# A nanobody against a bacterial acylphosphatase

A phenylalanine at the start of a β-strand marked this site on the target, a bacterial acylphosphatase. Around it lay neighbouring strands, the end of a helix and a short loop. The binder was a 119-residue nanobody (VHH), numbered here sequentially along the chain, as is the target.

Target sequence: MPGRVRKRFIISGIVQGVGFRYYALKTALRFNIVGKVANASDESVIVEAEGMPEQVEEFSVFLRKGPLGSFVENVEEKDIEVTGENGFRIVSHMDM

Starting binder: QVQLVESGGGLVQAGGSLRLSCGASGTLSMFLLVGWYRQASGKQRELVASITNSGRPRYADSVKGRFTISRDNAKNTVYLQMNSLKPEDTAVYYCKAGYKPGGEQYEYWGQGTQVTVSS

All structures and binding effects described here were computed, and none was measured.

In the starting model, binder L32 and L33 in CDR1 and Q105 in CDR3 rested against that phenylalanine, target F71. Binder S50 and R58 in CDR2 engaged target E73, while binder K100 reached the target stretch from K65 to S70. Each candidate was made from the best design so far and compared with it.

## Q105W

Binder Q105 lay against target F71 and hydrogen-bonded to the backbone of V72. The predicted call on Q105W: worse. The model could not place the variant with confidence. The bulky double ring of tryptophan may have fitted poorly beside the target strand.

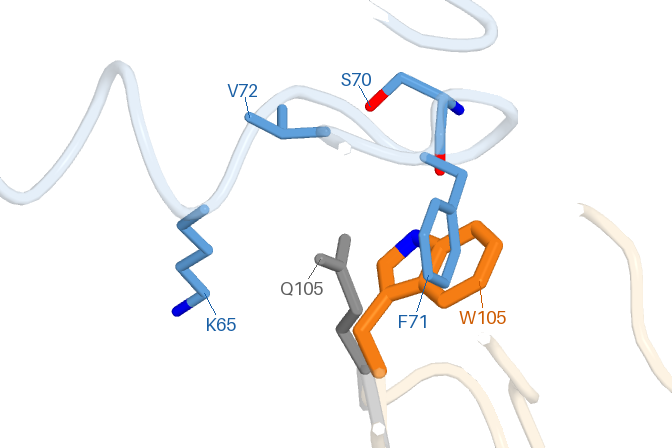
Q105W laid onto the earlier pose, with the old side chain gray, the new one orange and target K65, S70, F71 and V72 blue. Each close-up shows one of several predicted models, with close polar atoms joined by dashes; the text goes by what most predictions agree on, which may be fewer bonds.

## L33T + G98Y

Binder L33 packed against target G13, I14, F71 and E73, whereas G98 in CDR3 only grazed F71. With L33T + G98Y built in, the target was predicted to find the binder a looser partner. No reliable pose emerged. Lost hydrophobic bulk at 33 or crowding at 98 could have been responsible.

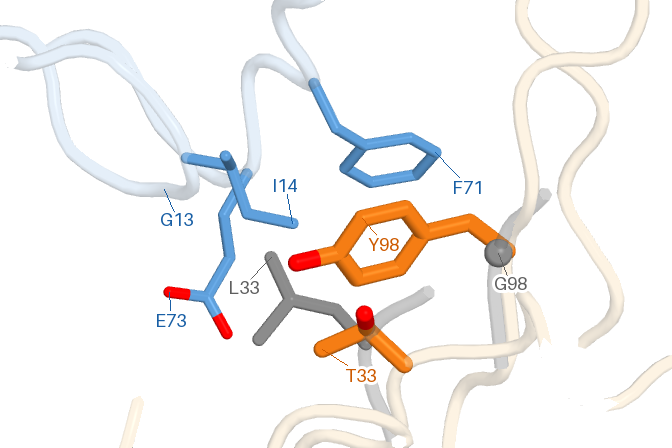
L33T + G98Y laid onto the earlier pose, beside target G13, I14, F71 and E73.

## L33N

This substitution changed only binder L33, which spanned target G13, I14, F71 and E73. Against the best design so far, the variant was predicted to bind more weakly, and its placement was uncertain. Asparagine is close to leucine in size but polar, so the patch between I14 and F71 probably favored a hydrophobic partner.

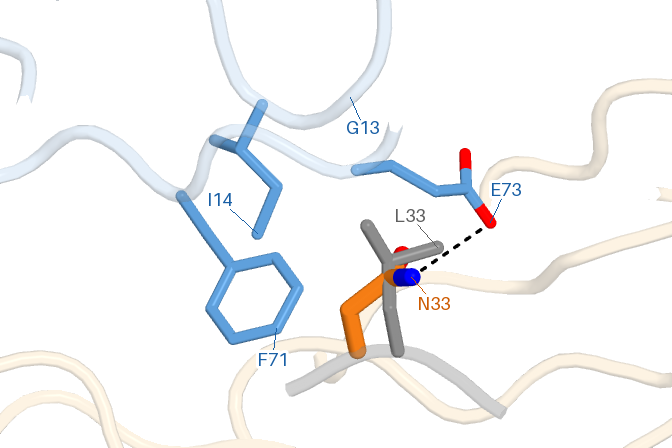
L33N with target G13, I14, F71 and E73.

## Y106F

Binder Y106 in CDR3 made only glancing contact with target F71. Introducing Y106F left the predicted affinity about unchanged. Phenylalanine was just as peripheral, suggesting that the tyrosine hydroxyl contributed little. The substitution was not kept.

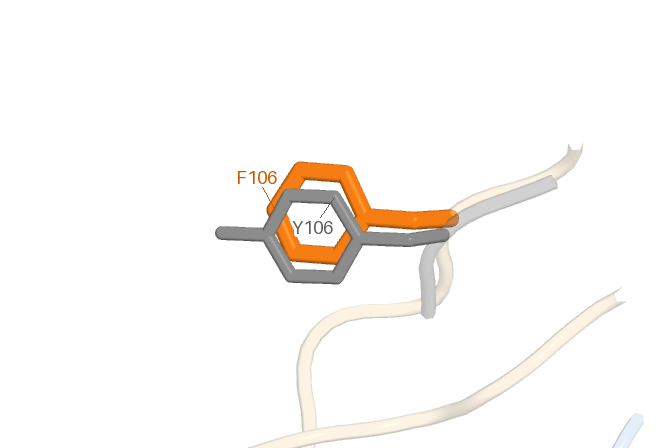
Y106F, with no target residue close enough to be drawn.

## G98M + Y99R

Binder G98 and Y99 both sat at the fringe of target F71. As I read the prediction, G98M + Y99R was a loss for binding. The complex had no dependable pose. Replacing glycine may have restricted the shape of CDR3, though the two substitutions could not be judged separately.

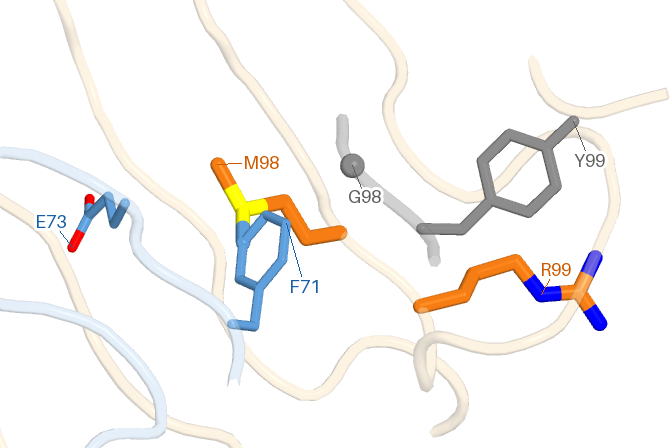
G98M + Y99R with target F71 and E73.

## L33D + Y99R

Binder L33 covered target G13, I14, F71 and E73, while Y99 merely brushed F71. The computed call on L33D + Y99R: worse. The model settled on no convincing arrangement. Aspartate would bring a negative charge to a hydrophobic patch next to acidic E73, which made it the likelier cause, especially given the L33N result.

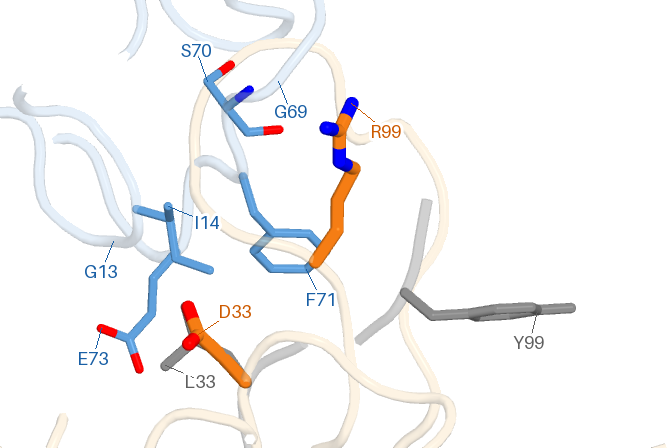
L33D + Y99R laid onto the earlier pose, near target G13, I14, G69, S70, F71 and E73.

## L32Y

Binder L32 leaned on the ring of target F71. Once given L32Y, the binder was expected to be a looser partner for the target. Its position could not be established with confidence. A longer, more rigid side chain may not have fitted the space that leucine occupied.

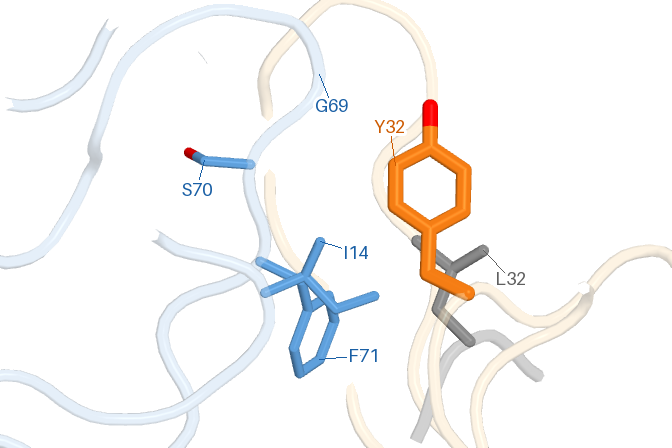
L32Y with target I14, G69, S70 and F71.

## P57T

Binder P57 in CDR2 had no lasting contact with the target. The P57T variant and the best design so far were predicted to bind about equally. Threonine also stayed clear of the target. Elsewhere, binder E107 settled against F71 without evident benefit, and proline was retained.

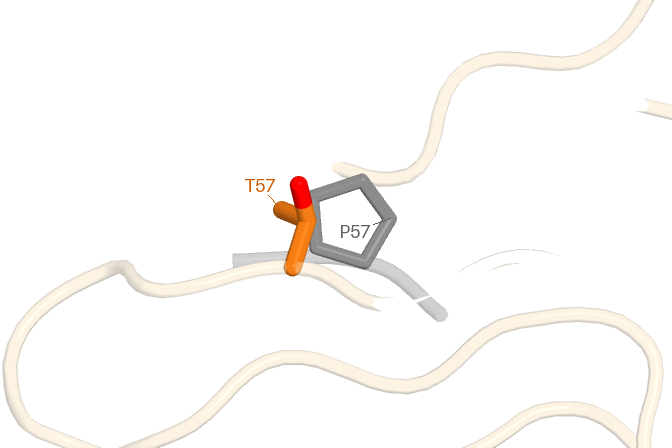
P57T, with no target residue near enough to show.

## K100S

Binder K100 hydrogen-bonded to the backbone of target K65, P67 and S70, and also to the S70 side chain. Introducing K100S decreased the predicted affinity and left no trustworthy pose. Backbone carbonyls at the end of a helix suit a positively charged donor, and serine probably lacked both the reach and the charge to serve them.

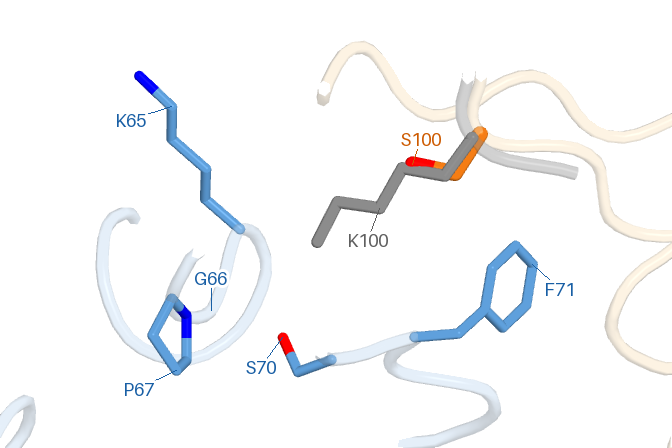
K100S laid onto the earlier pose, facing target K65, G66, P67, S70 and F71.

## S50N + R56T

In CDR2, binder S50 hydrogen-bonded to target E73, and R56 lay along E43 in a salt bridge. To my eye, S50N + R56T was a non-event for predicted binding.

N50 preserved the bond to E73, but T56 made no persistent contact. Binder Y37 in the framework gained a hydrogen bond to E73, Q105 packed against V72, and L33 lost G13. Either the salt bridge mattered little or the new contacts offset its loss. Neither substitution was kept.

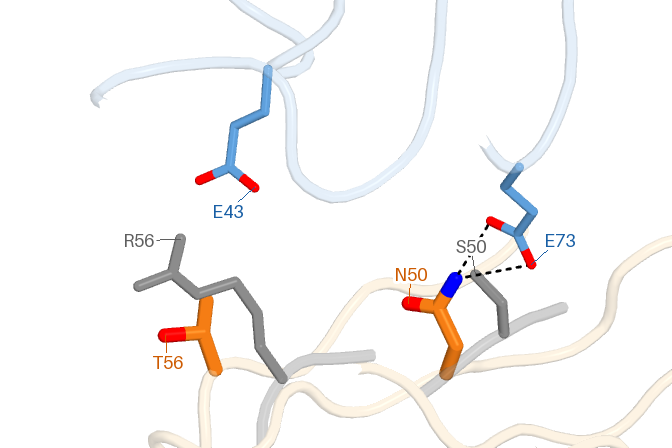
S50N + R56T with target E43 and E73.

## Y99S + E107D

Binder Y99 skimmed target F71, and E107 in CDR3 lightly touched F71, V72 and E73. The modelled call on Y99S + E107D: worse. No credible pose was found. Both side chains became smaller, but their faint original contacts did not explain the loss.

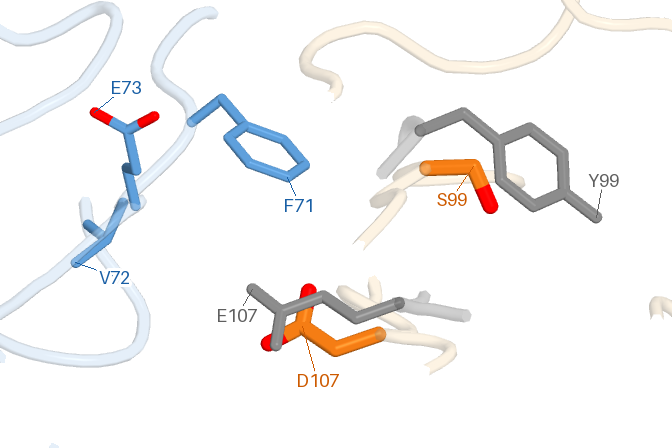
Y99S + E107D with target F71, V72 and E73.

## E107D

Here binder E107, at the edge of target F71, V72 and E73, was changed alone. With E107D, the target was predicted to meet a looser partner, again without a secure pose. This substitution could therefore account for the preceding result without Y99S. The charge was the same, so the shorter reach of aspartate may have been the problem.

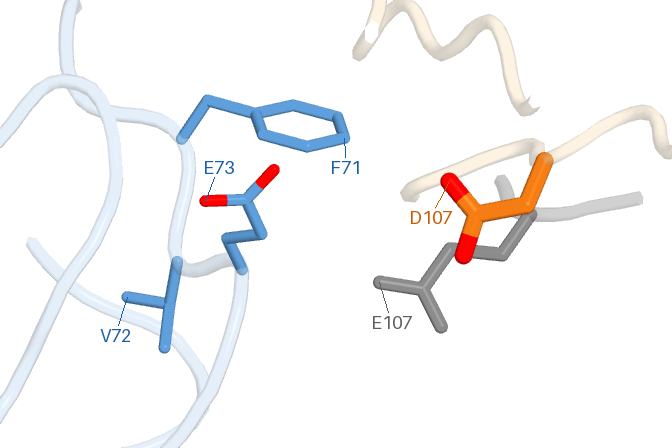
E107D with target F71, V72 and E73.

## R56L + Y106F

Binder R56 packed against target E43 and paired with its charge, while Y106 scarcely met F71. Set against the best design so far, R56L + Y106F was predicted to bind about the same. L56 only brushed E43, and F106 remained marginal. Since Y106F alone had been neutral, the salt bridge appeared dispensable. The pair was not carried forward.

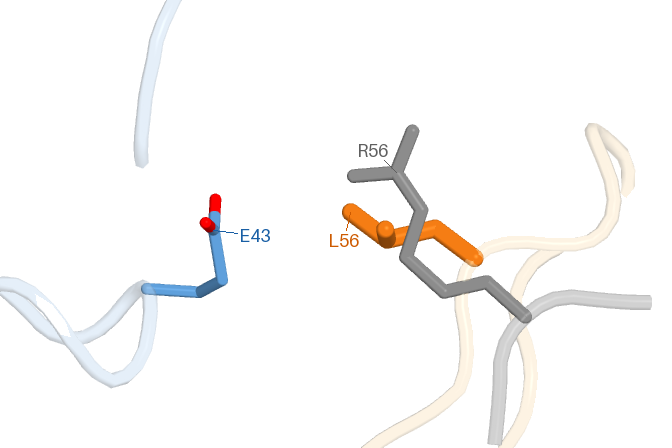
R56L with target E43.

## G98Y + Q105A

Binder G98 hardly touched target F71, whereas Q105 packed against it and bonded to the V72 backbone. Introducing G98Y + Q105A lowered the predicted affinity, and the pose was unresolved. Alanine would cover less of F71, and tyrosine might crowd position 98. Every replacement of G98 had fared worse, but never as a lone substitution.

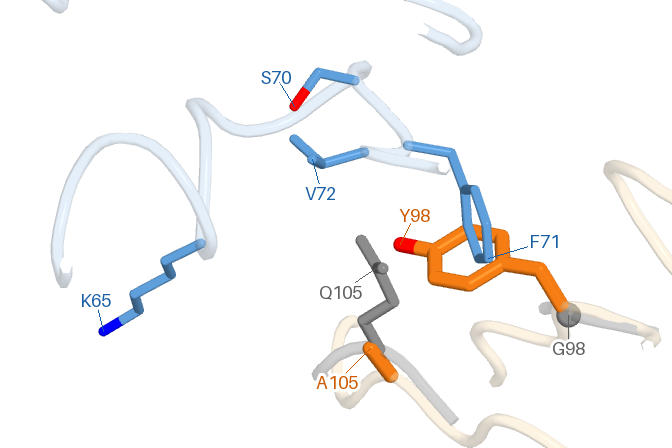
G98Y + Q105A laid onto the earlier pose, beside target K65, S70, F71 and V72.

## Y99K + E107W

Binder Y99 was marginal to target F71, as was E107 to F71, V72 and E73. My reading was that Y99K + E107W gave a predicted gain for binding, and it became the best design so far.

W107 packed against F71 and E73, while K99 stayed peripheral. Elsewhere in the binder, R56 gained a hydrogen bond to the target G13 backbone, K100 packed against F71 and Q105 against V72, and L33 lost I14. Trading a carboxylate near E73 for a broad ring that could reach F71 plausibly helped, although neither substitution was tested alone.

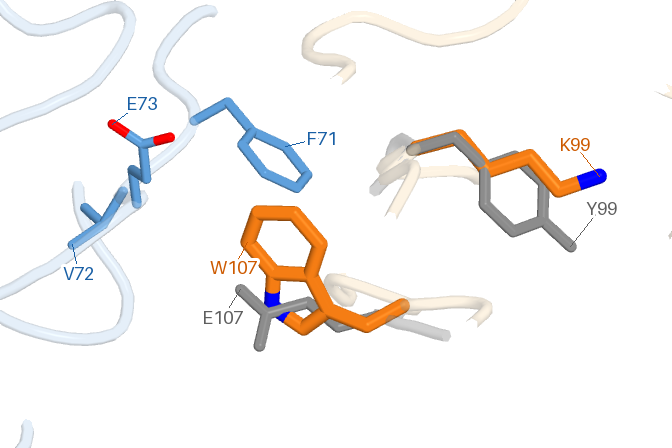
Y99K + E107W with target F71, V72 and E73.

## S50T

In the design now carrying K99 and W107, binder S50 hydrogen-bonded to target E73. The predicted call on S50T: worse.

T50 lost that bond and only grazed E73. Binder R56 and R58 also lost their hydrogen bonds to target G13 and S12, although Y37 bonded to E73 and L33 regained I14. Asparagine had kept the bond at position 50, so the branching of threonine close to the backbone may have mattered more than its size. Serine stayed.

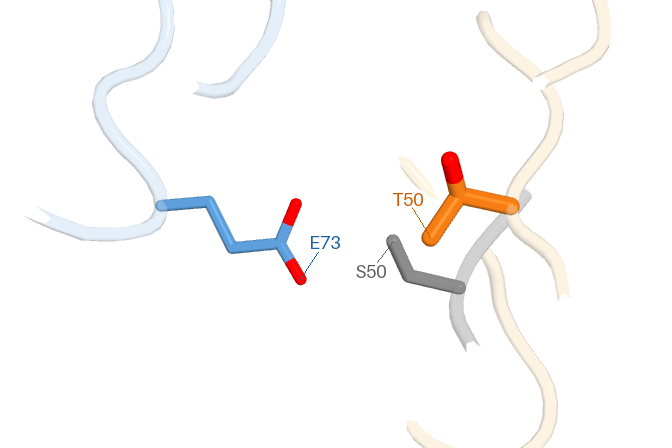
S50T with target E73.

## K99R + Q105Y

Binder K99 just brushed target F71, while Q105 lay against F71 and V72 and bonded to the V72 backbone. With K99R + Q105Y in place, the target was predicted to find the binder a tighter partner. Both substitutions were carried forward.

Y105 kept the glutamine's contacts and added packing against K65 and a hydrogen bond to its backbone. R99 remained at the fringe, and binder W107 lost its packing against E73. The contacts pointed to Y105, without isolating it. Tyrosine offers a slimmer ring than tryptophan and a hydroxyl at its tip, which might explain the contrast with Q105W, though that was tried in a different background.

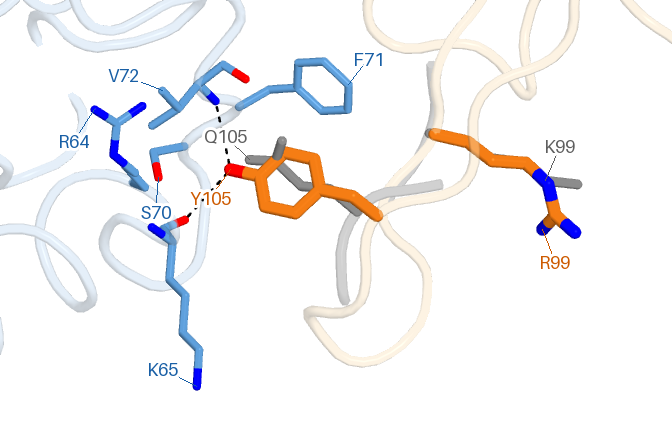
K99R + Q105Y with target R64, K65, S70, F71 and V72.

## K100R

Binder K100 now hydrogen-bonded to the backbone of target K65 and S70 and to the S70 side chain, and it packed against F71. Compared with the best design so far, the K100R variant was predicted to bind more tightly, and it was adopted.

R100 retained those contacts, added backbone bonds to G66 and P67, and packed against K65. Binder E104 also formed a salt bridge with K65. Arginine keeps the charge of lysine but spreads its donors across a flat group, which probably suited this cluster of carbonyls.

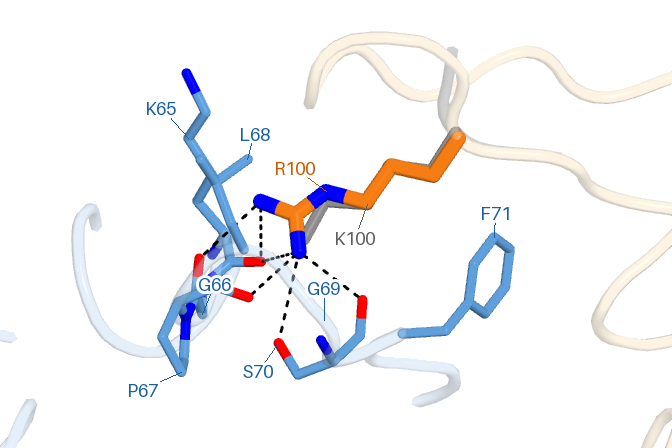
K100R with target K65, G66, P67, L68, G69, S70 and F71.

## The final design

The best design overall carried Y99R + K100R + Q105Y + E107W, all in CDR3. It was predicted to bind far better than the starting design, with moderate confidence in the modelled interface.

Final binder: QVQLVESGGGLVQAGGSLRLSCGASGTLSMFLLVGWYRQASGKQRELVASITNSGRPRYADSVKGRFTISRDNAKNTVYLQMNSLKPEDTAVYYCKAGRRPGGEYYWYWGQGTQVTVSS

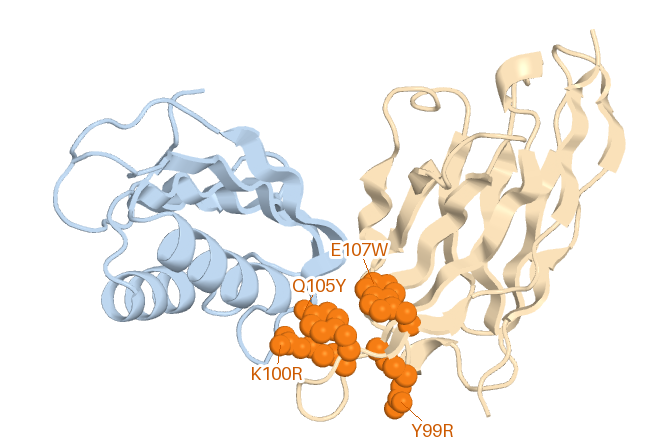
The final complex, with the target pale blue, the binder pale orange and side chains that differ from the start as orange spheres.

## What this target wants

The predictions favored surrounding target F71 with well-fitted hydrophobic and aromatic side chains: leucine at binder 32 and 33, tyrosine at 105 and tryptophan at 107. Those two aromatics each arrived with a change at 99, a position that itself stayed peripheral.

At the target backbone from K65 to S70, the models preferred a long, positively charged donor at binder 100, with arginine ahead of lysine and serine behind it. Target E73 was served by an unobstructed hydrogen bond from binder S50 and a salt bridge from R58, although position 58 was never varied. Binder 56, 57 and 106 tolerated the substitutions tried.

The predictions argued against polar or acidic residues at binder 33, tyrosine at 32, threonine at 50, serine at 100, tryptophan at 105 and aspartate at 107. They also leaned toward keeping glycine at 98, though that evidence came only from paired substitutions.